# Designing a minibinder for an Alistipes helix-turn-helix regulator

The target is a helix-turn-helix transcriptional regulator from Alistipes.

Target sequence: MEQKKQRRDEELLQKIILRVKELRRLHDHQSQEELAEATGLGIAQLESGKNFPNLTTITIICKFYNITLDEFFAPLNYPPKDK

Starting binder: SKDAMRAFVESQFEDIEEAEEVVAIIKAGQASGEEAAAILNEYGQDVSPEDALEYVKNLEEMIKILRQ

The two are predicted to dock like this:
Amino acid sequence: MEQKKQRRDEELLQKIILRVKELRRLHDHQSQEELAEATGLGIAQLESGKNFPNLTTITIICKFYNITLDEFFAPLNYPPKDK
Amino acid sequence: SKDAMRAFVESQFEDIEEAEEVVAIIKAGQASGEEAAAILNEYGQDVSPEDALEYVKNLEEMIKILRQ
């Protein structure tokens, strides 16, 4: 059985979730529902960790907050230094 | 850090080379937003026609960062 290349997906997913929560906090503590209404995205589902977001989801969030993809990912500490 | 961005691209595409090829196909064909969205959807990226060209630009920028 082929090994998938999605190693550390749960950790990356958690980092993405925290980044979305931080962006909402920085924008007047926007609720999940407010962001969902503004973007058309299932923000509560995303932040629950039920699904791994695709690039479309990340791009829409970035466009809404007027940041680049680099600005979205740069603060993520992934993988963490652990040696 | 580039590691998070790299891991994300590899979760969406088979590898960075595939993502780069998709960008190259769209740019070489001078694709409209509709054509770009159709190509991106073939690779699992659910993008609307009105967002597709900006999406490609952002994907290309991300690839450039990863290639540094």

All structures and binding effects described here come from computation, not measurement.

1. The first variant changes binder aspartate 3 to glutamate, at a helix 1 position that rests against target Pro79. Predicted binding remains comparable, and the starting design stays the incumbent. Glu3 also rests on Pro79, so the longer acid seems to do the same job. New hydrogen bonds from binder Ser1 to the target backbone bring no evident gain.

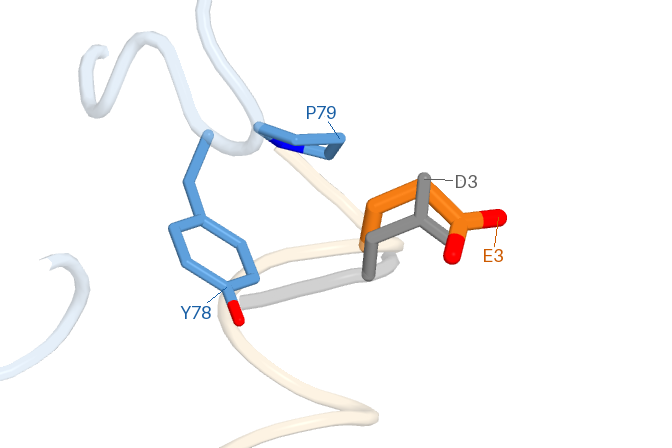
Aspartate 3 to glutamate near target Tyr78 and Pro79, with the old side chain gray, the new one orange and target residues blue. Here and below, any dashes link polar atoms that lie close in one sampled model; only those that persist from model to model count as bonds in the text.

2. This variant changes alanine 4 to isoleucine and glutamine 45 to tyrosine. Ala4, in helix 1, lies against target Leu76 and Tyr78 and shares a backbone hydrogen bond with Tyr78, while loop residue Gln45 grazes target Leu55 and Thr56. The binder is predicted to bind far more weakly. No reliable bound arrangement emerges. Isoleucine may crowd the close backbone approach, but the tyrosine could also be responsible.

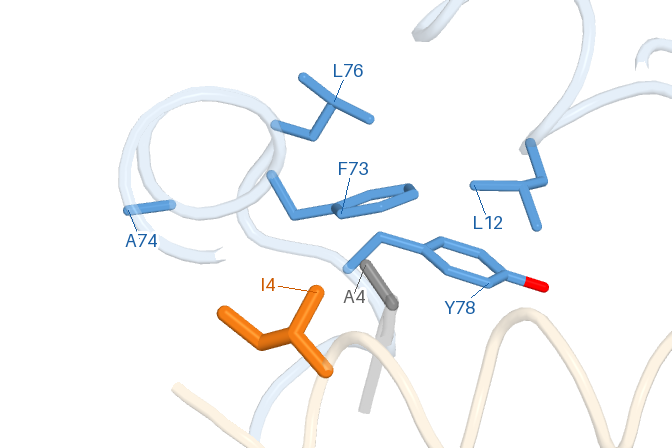
Alanine 4 to isoleucine, with target Phe73, Leu76 and Tyr78.

3. Serine 1 to leucine alters the binder's N-terminus, which lightly brushes target Phe73, Ala74, Leu76 and Tyr78. The leucine form is predicted to grip the target less tightly. Its placement on the target is uncertain, so no contacts can explain the loss.

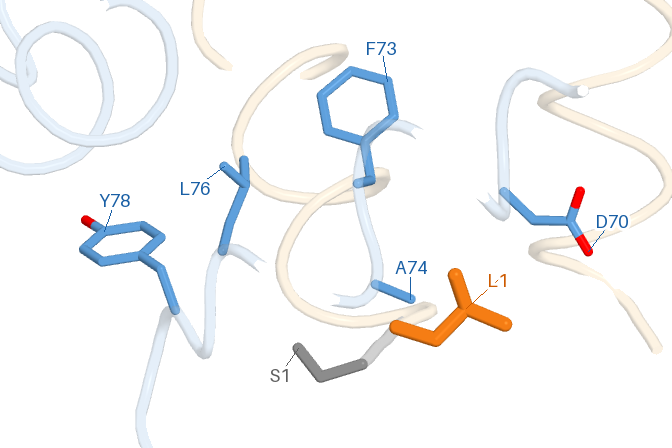
Serine 1 to leucine, with target Phe73, Ala74, Leu76 and Tyr78.

4. Next come phenylalanine 8 to tyrosine and glutamate 14 to asparagine. Phe8, in helix 1, sits among target Ile16, Phe52, Asn54, Leu55, Ile58 and Phe73, and loop residue Glu14 grazes target Lys5. The variant is expected to surpass the incumbent, and both substitutions carry forward. Tyr8 keeps most of the packing, reaches target Leu12 and hydrogen bonds to the backbone of Pro53 and Leu55. Asn14 still only grazes Lys5. A hydroxyl finding polar partners in a greasy pocket is a plausible explanation, although neither substitution is tested alone.

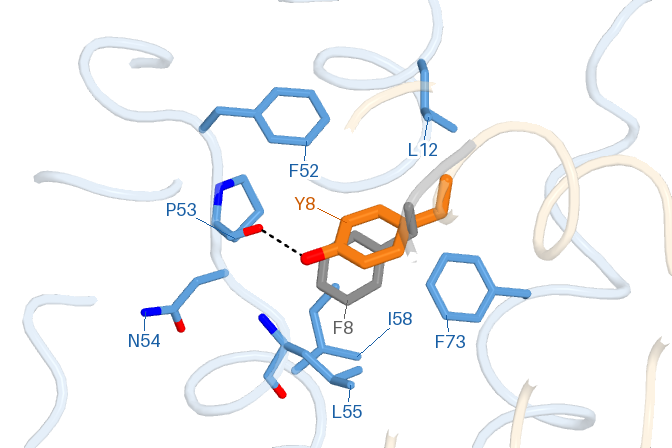
Phenylalanine 8 to tyrosine among target Leu12, Phe52, Pro53, Leu55, Ile58 and Phe73.

5. The binder is altered by alanine 7 to glycine, glutamate 54 to glutamine and leucine 59 to methionine. Ala7, in helix 1, leans on target Tyr78. In helix 4, Glu54 forms a salt bridge with target Lys63, and Leu59 just reaches target Leu55. The predicted grip is greatly loosened. Met59 settles against Leu55, but Gly7 hardly meets Tyr78 and the salt bridge disappears. Either loss could matter, as could glycine's tendency to destabilize helices.

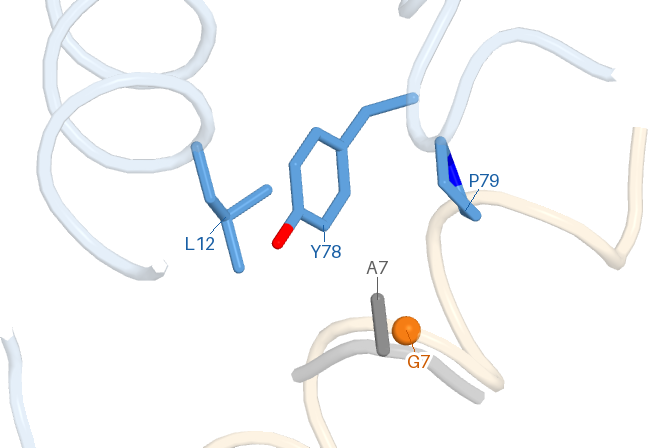
Alanine 7 to glycine, with target Leu12, Tyr78 and Pro79.

6. Glycine 44 to serine accompanies glutamate 54 to glutamine. Gly44 lies in a binder loop skimming target Lys4 and Gln6, and Glu54 pairs with target Lys63. Together the substitutions reduce predicted binding. Neither new residue holds a lasting contact with the target. Losing the charge pair is a likely cost, though the loop may also need glycine's flexibility.

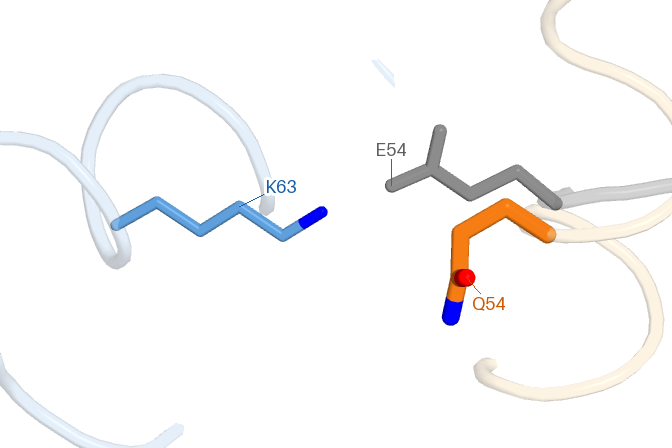
Glutamate 54 to glutamine beside target Lys63.

7. Serine 11 to asparagine changes a helix 1 residue in faint contact with target Arg7, Leu12 and Phe52. Predicted binding improves, and this variant becomes the incumbent. Asn11 lies against Phe52 and hydrogen bonds to the backbone of target Asp9, while the backbone of binder Gln45 gains a bond to target Asn54. The longer amide apparently spans a gap that serine cannot.

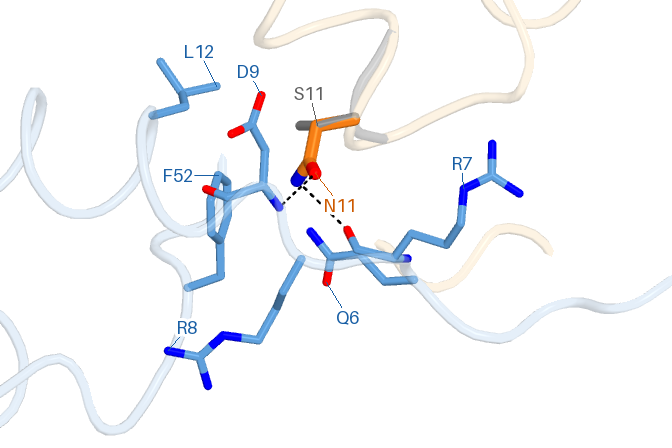
Serine 11 to asparagine, with target Arg7, Asp9, Leu12 and Phe52.

8. Asparagine 11 to aspartate puts a charge on the residue that now engages target Phe52 and the Asp9 backbone. Following this substitution, the binder is predicted to bind much more weakly. Asp11 contacts target Arg8 and Phe52, but the Asp9 bond is gone, as is the bond from binder Gln45 to target Asn54. Aspartate has asparagine's shape but cannot donate a hydrogen bond, which probably matters here. It may also be repelled by Asp9.

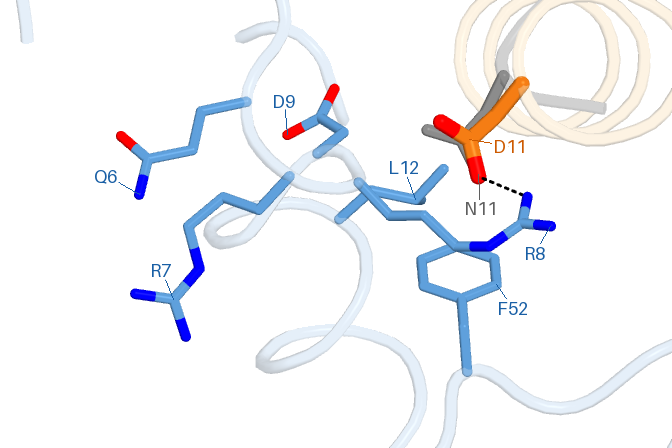
Asparagine 11 to aspartate, with target Arg8, Asp9 and Phe52.

9. Asparagine 58 to aspartate makes the same exchange in helix 4, where the binder's amide rests on target Leu55. The aspartate form is predicted to grip about as tightly, so the incumbent stays. Asp58 touches both Leu55 and target Thr59. This position seems not to depend on a hydrogen bond donor.

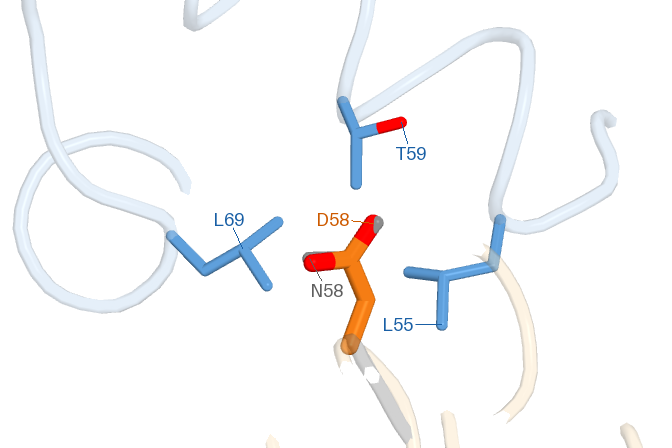
Asparagine 58 to aspartate, with target Leu55, Thr59 and Leu69.

10. This variant combines isoleucine 25 to lysine, glutamate 42 to aspartate and asparagine 58 to aspartate. Ile25 in helix 2 and Glu42 in helix 3 have no persistent target contact, while Asn58 rests on target Leu55. The variant is expected to outdo the incumbent, and all three substitutions are kept. Asp58 again adds target Thr59, and the other two remain out of steady contact. Since Asp58 alone is neutral, the gain presumably needs at least one of the others, for reasons the contacts do not reveal.

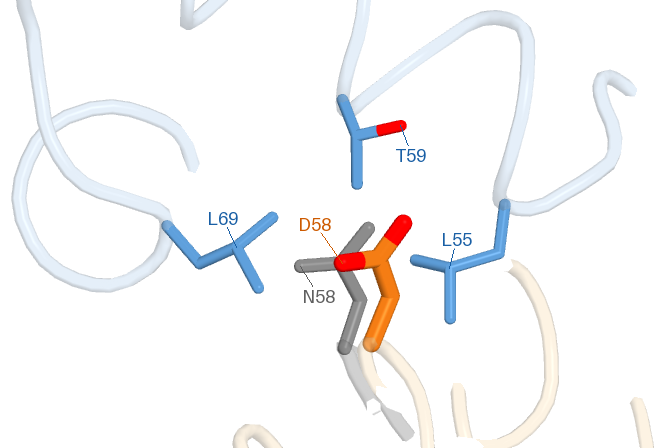
Asparagine 58 to aspartate in the combined variant, with target Leu55, Thr59 and Leu69.

11. The binder is again altered by serine 1 to leucine, with Ser1 now grazing only target Ala74. Its predicted grip is sharply loosened. Leu1 makes the same slight contact, and binder Tyr55 loses its hydrogen bond to the backbone of target Leu55. The larger hydrophobic side chain appears to find nothing useful to bury against.

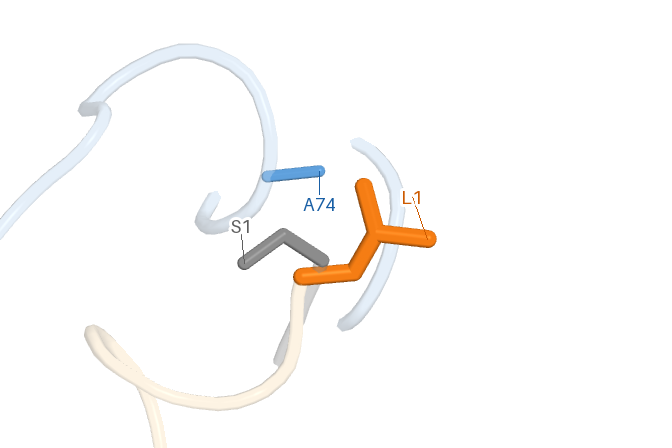
Serine 1 to leucine near target Ala74.

12. Helix 4 receives glutamate 54 to lysine, methionine 62 to glutamate and isoleucine 65 to leucine. Glu54 pairs with target Lys63, Met62 covers target Leu55 and Leu69, and Ile65 has no stable contact. In this binder, the combination greatly reduces predicted binding. The salt bridge is lost, Glu62 scarcely touches the leucines, and Leu65 stays out of contact. Placing lysine near lysine and an acid on a hydrophobic patch are both plausible costs, which a new salt bridge from binder Lys2 to target Asp70 does not offset.

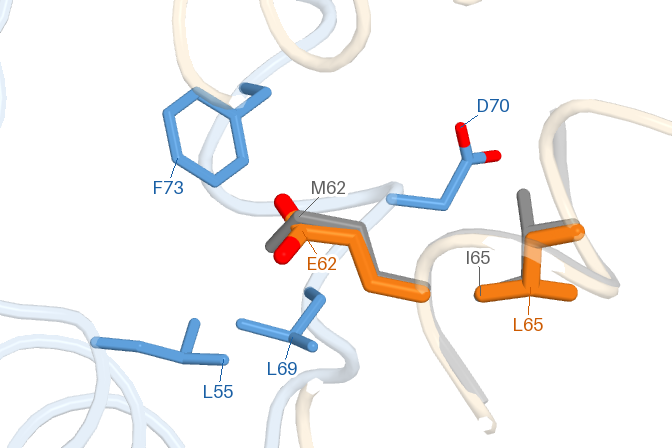
Methionine 62 to glutamate and isoleucine 65 to leucine, with target Leu55, Leu69, Asp70 and Phe73.

13. Leucine 59 to histidine changes a helix 4 residue at the fringe of target Leu55. Predicted binding deteriorates markedly. His59 makes fuller contact with Leu55, but binder Gln45 and Asp46 lose their backbone bonds to target Asn54, and binder Tyr55 loses its bond to the Leu55 backbone. The polar ring may disturb the surrounding fit. As with methionine here, more contact does not guarantee a better prediction.

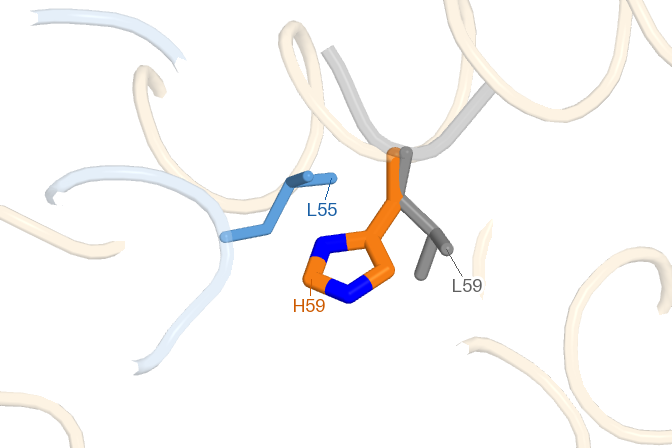
Leucine 59 to histidine beside target Leu55.

14. Serine 48 to proline falls in the binder loop before helix 4, with no regular target contact. Afterward the binder is predicted to bind far more weakly. Pro48 also stays clear of the target, yet binder Tyr55 loses its packing on target Thr56 and its bond to the target Leu55 backbone. Proline restricts backbone geometry and may shift the helix that follows.

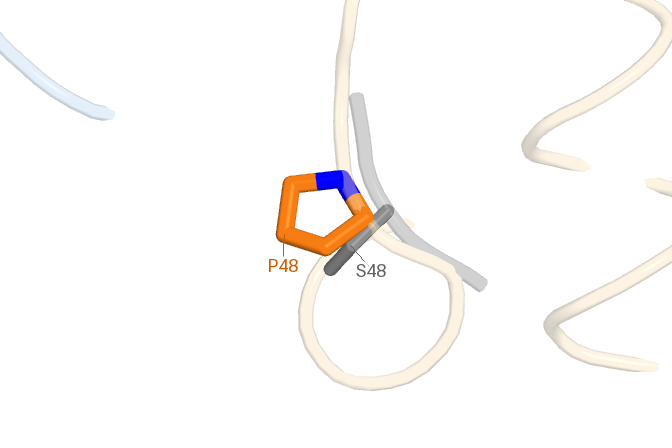
Serine 48 to proline, with no target residue near enough to draw.

15. Alanine 4 to glycine is paired with tyrosine 55 to serine. Ala4 nestles against target Phe73, Leu76 and Tyr78. Tyr55, in helix 4, lies over target Asn54, Leu55 and Thr56 and bonds to the Leu55 backbone. This form is predicted to grip less tightly. Gly4 retains only the backbone bond to Tyr78, and Ser55 offers only a hydrogen bond to Thr56. Lost packing at either site could explain the decline.

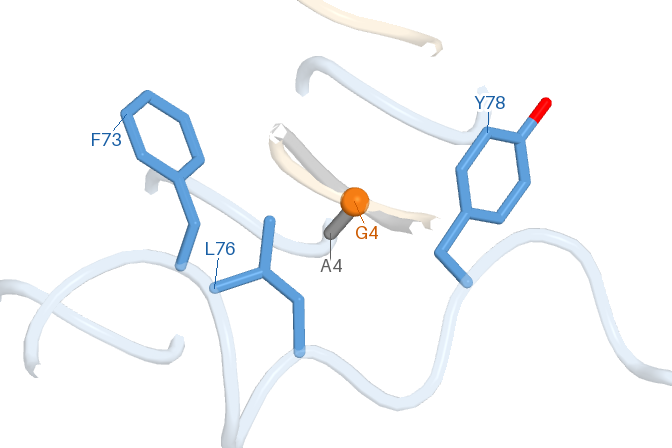
Alanine 4 to glycine, with target Phe73, Leu76 and Tyr78.

16. Leucine 53 to glutamate changes a helix 4 residue with no sustained target contact. The variant is expected to surpass the incumbent and takes its place. Glu53 makes no steady contact either, but binder Gln12 now hydrogen bonds to target Lys5, and binder Asn14 to the backbone of target Lys4 and Gln6. The effect seems indirect. Perhaps added negative charge suits the target's basic N-terminal stretch.

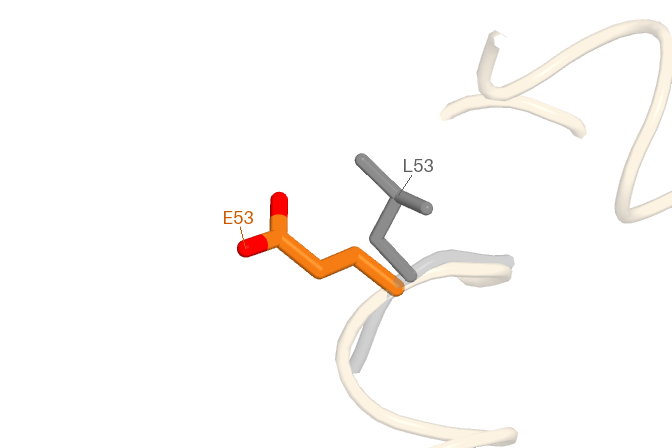
Leucine 53 to glutamate, with no target residue close enough to show.

17. The binder is altered by serine 1 to threonine, where Ser1 brushes target Asp70 and Ala74. Its predicted grip is greatly loosened. Thr1 brushes the same residues, while binder Gln12 loses its bond to target Lys5. Local contacts do not explain so large a drop, but both larger residues tried here fare worse than serine.

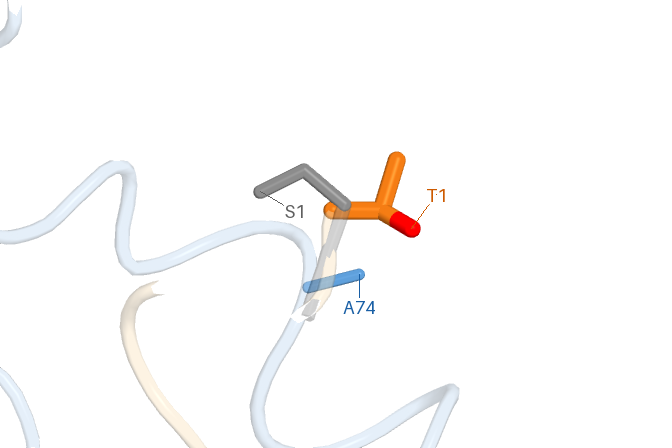
Serine 1 to threonine near target Ala74.

18. This variant changes glutamine 12 to glutamate, tyrosine 43 to arginine and glutamate 54 to leucine. Gln12, in helix 1, bonds to target Lys5 and touches Phe52. Tyr43, in helix 3, lies against target Lys4, and Glu54 pairs with target Lys63. The substitutions strongly reduce predicted binding. Only the Phe52 contact survives, and binder Asn14 and Asp42 lose their bonds to the target's N-terminal backbone. Arginine may be repelled by that basic stretch, although the lost salt bridge could matter as much.

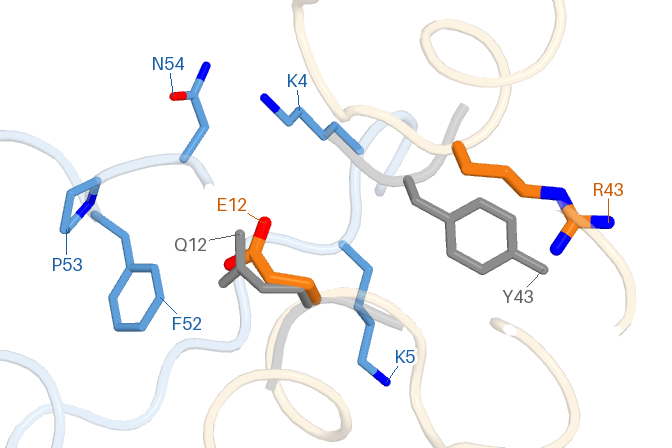
Glutamine 12 to glutamate and tyrosine 43 to arginine, with target Lys4, Lys5 and Phe52.

19. Tyrosine 55 to leucine replaces the binder ring that covers target Asn54, Leu55 and Thr56 and bonds to the Leu55 backbone. Predicted binding remains comparable, so the incumbent stays. The new leucine packs against target Leu55 and Thr59, and binder Tyr8 and Gly44 gain bonds to target Asn54, while binder Asn11 and Gln12 lose their hydrogen bonds. Hydrophobic bulk appears sufficient at this position.

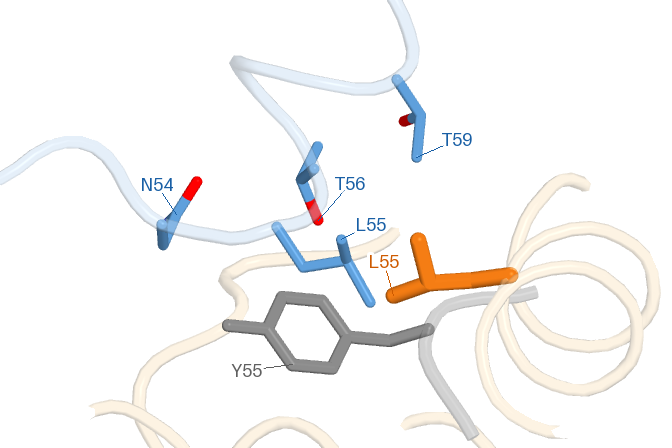
Binder tyrosine 55 to leucine, with target Asn54, Leu55, Thr56 and Thr59.

The best design overall is variant 16, which carries Tyr8, Asn11, Asn14, Lys25, Asp42, Glu53 and Asp58. It is predicted to bind far better than the starting binder, with a confidently modelled interface.

Final binder: SKDAMRAYVENQFNDIEEAEEVVAKIKAGQASGEEAAAILNDYGQDVSPEDAEEYVKDLEEMIKILRQ

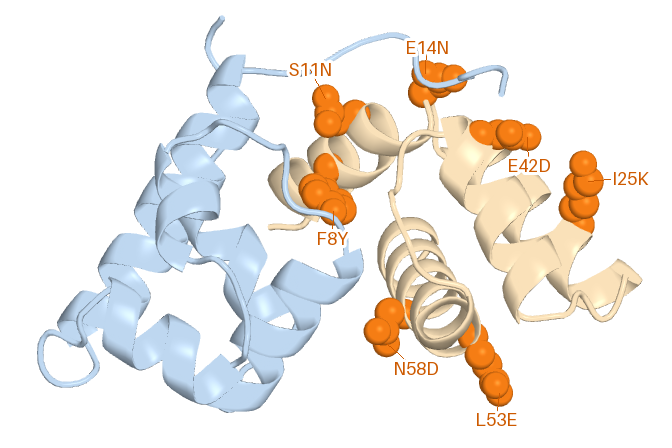
The final complex, with the target pale blue, the binder pale orange and side chains that differ from the start as orange spheres.

For this target, the predictions favor a hydrophobic center bordered by hydrogen bonds, many of them to the target's backbone. In binder helix 1, Tyr8 fills the pocket around target Phe52, Ile58 and Phe73 and bonds to its backbone. Ala4, Met5 and Ala7 fit against the surface from target Leu69 to Tyr78. Position 11 prefers a neutral amide, while binder Gln12, Asn14, Asp42 and Tyr43 hold the target's N-terminal stretch.

In helix 4, the predictions favor tyrosine or leucine at 55 and methionine at 62 over target Leu55, with asparagine or aspartate at 58. They also favor glutamate at 54 opposite target Lys63: every variant lacking it does worse, though each carries other substitutions too. Outside the interface, glutamate is preferred to leucine at 53.

The predictions disfavor leucine or threonine at binder position 1, aspartate at 11, proline at 48 and histidine at 59. With less certainty, since the evidence comes from combined substitutions, they also argue against resizing Ala4, removing the side chain of Ala7, or placing a charge at 43 or 62.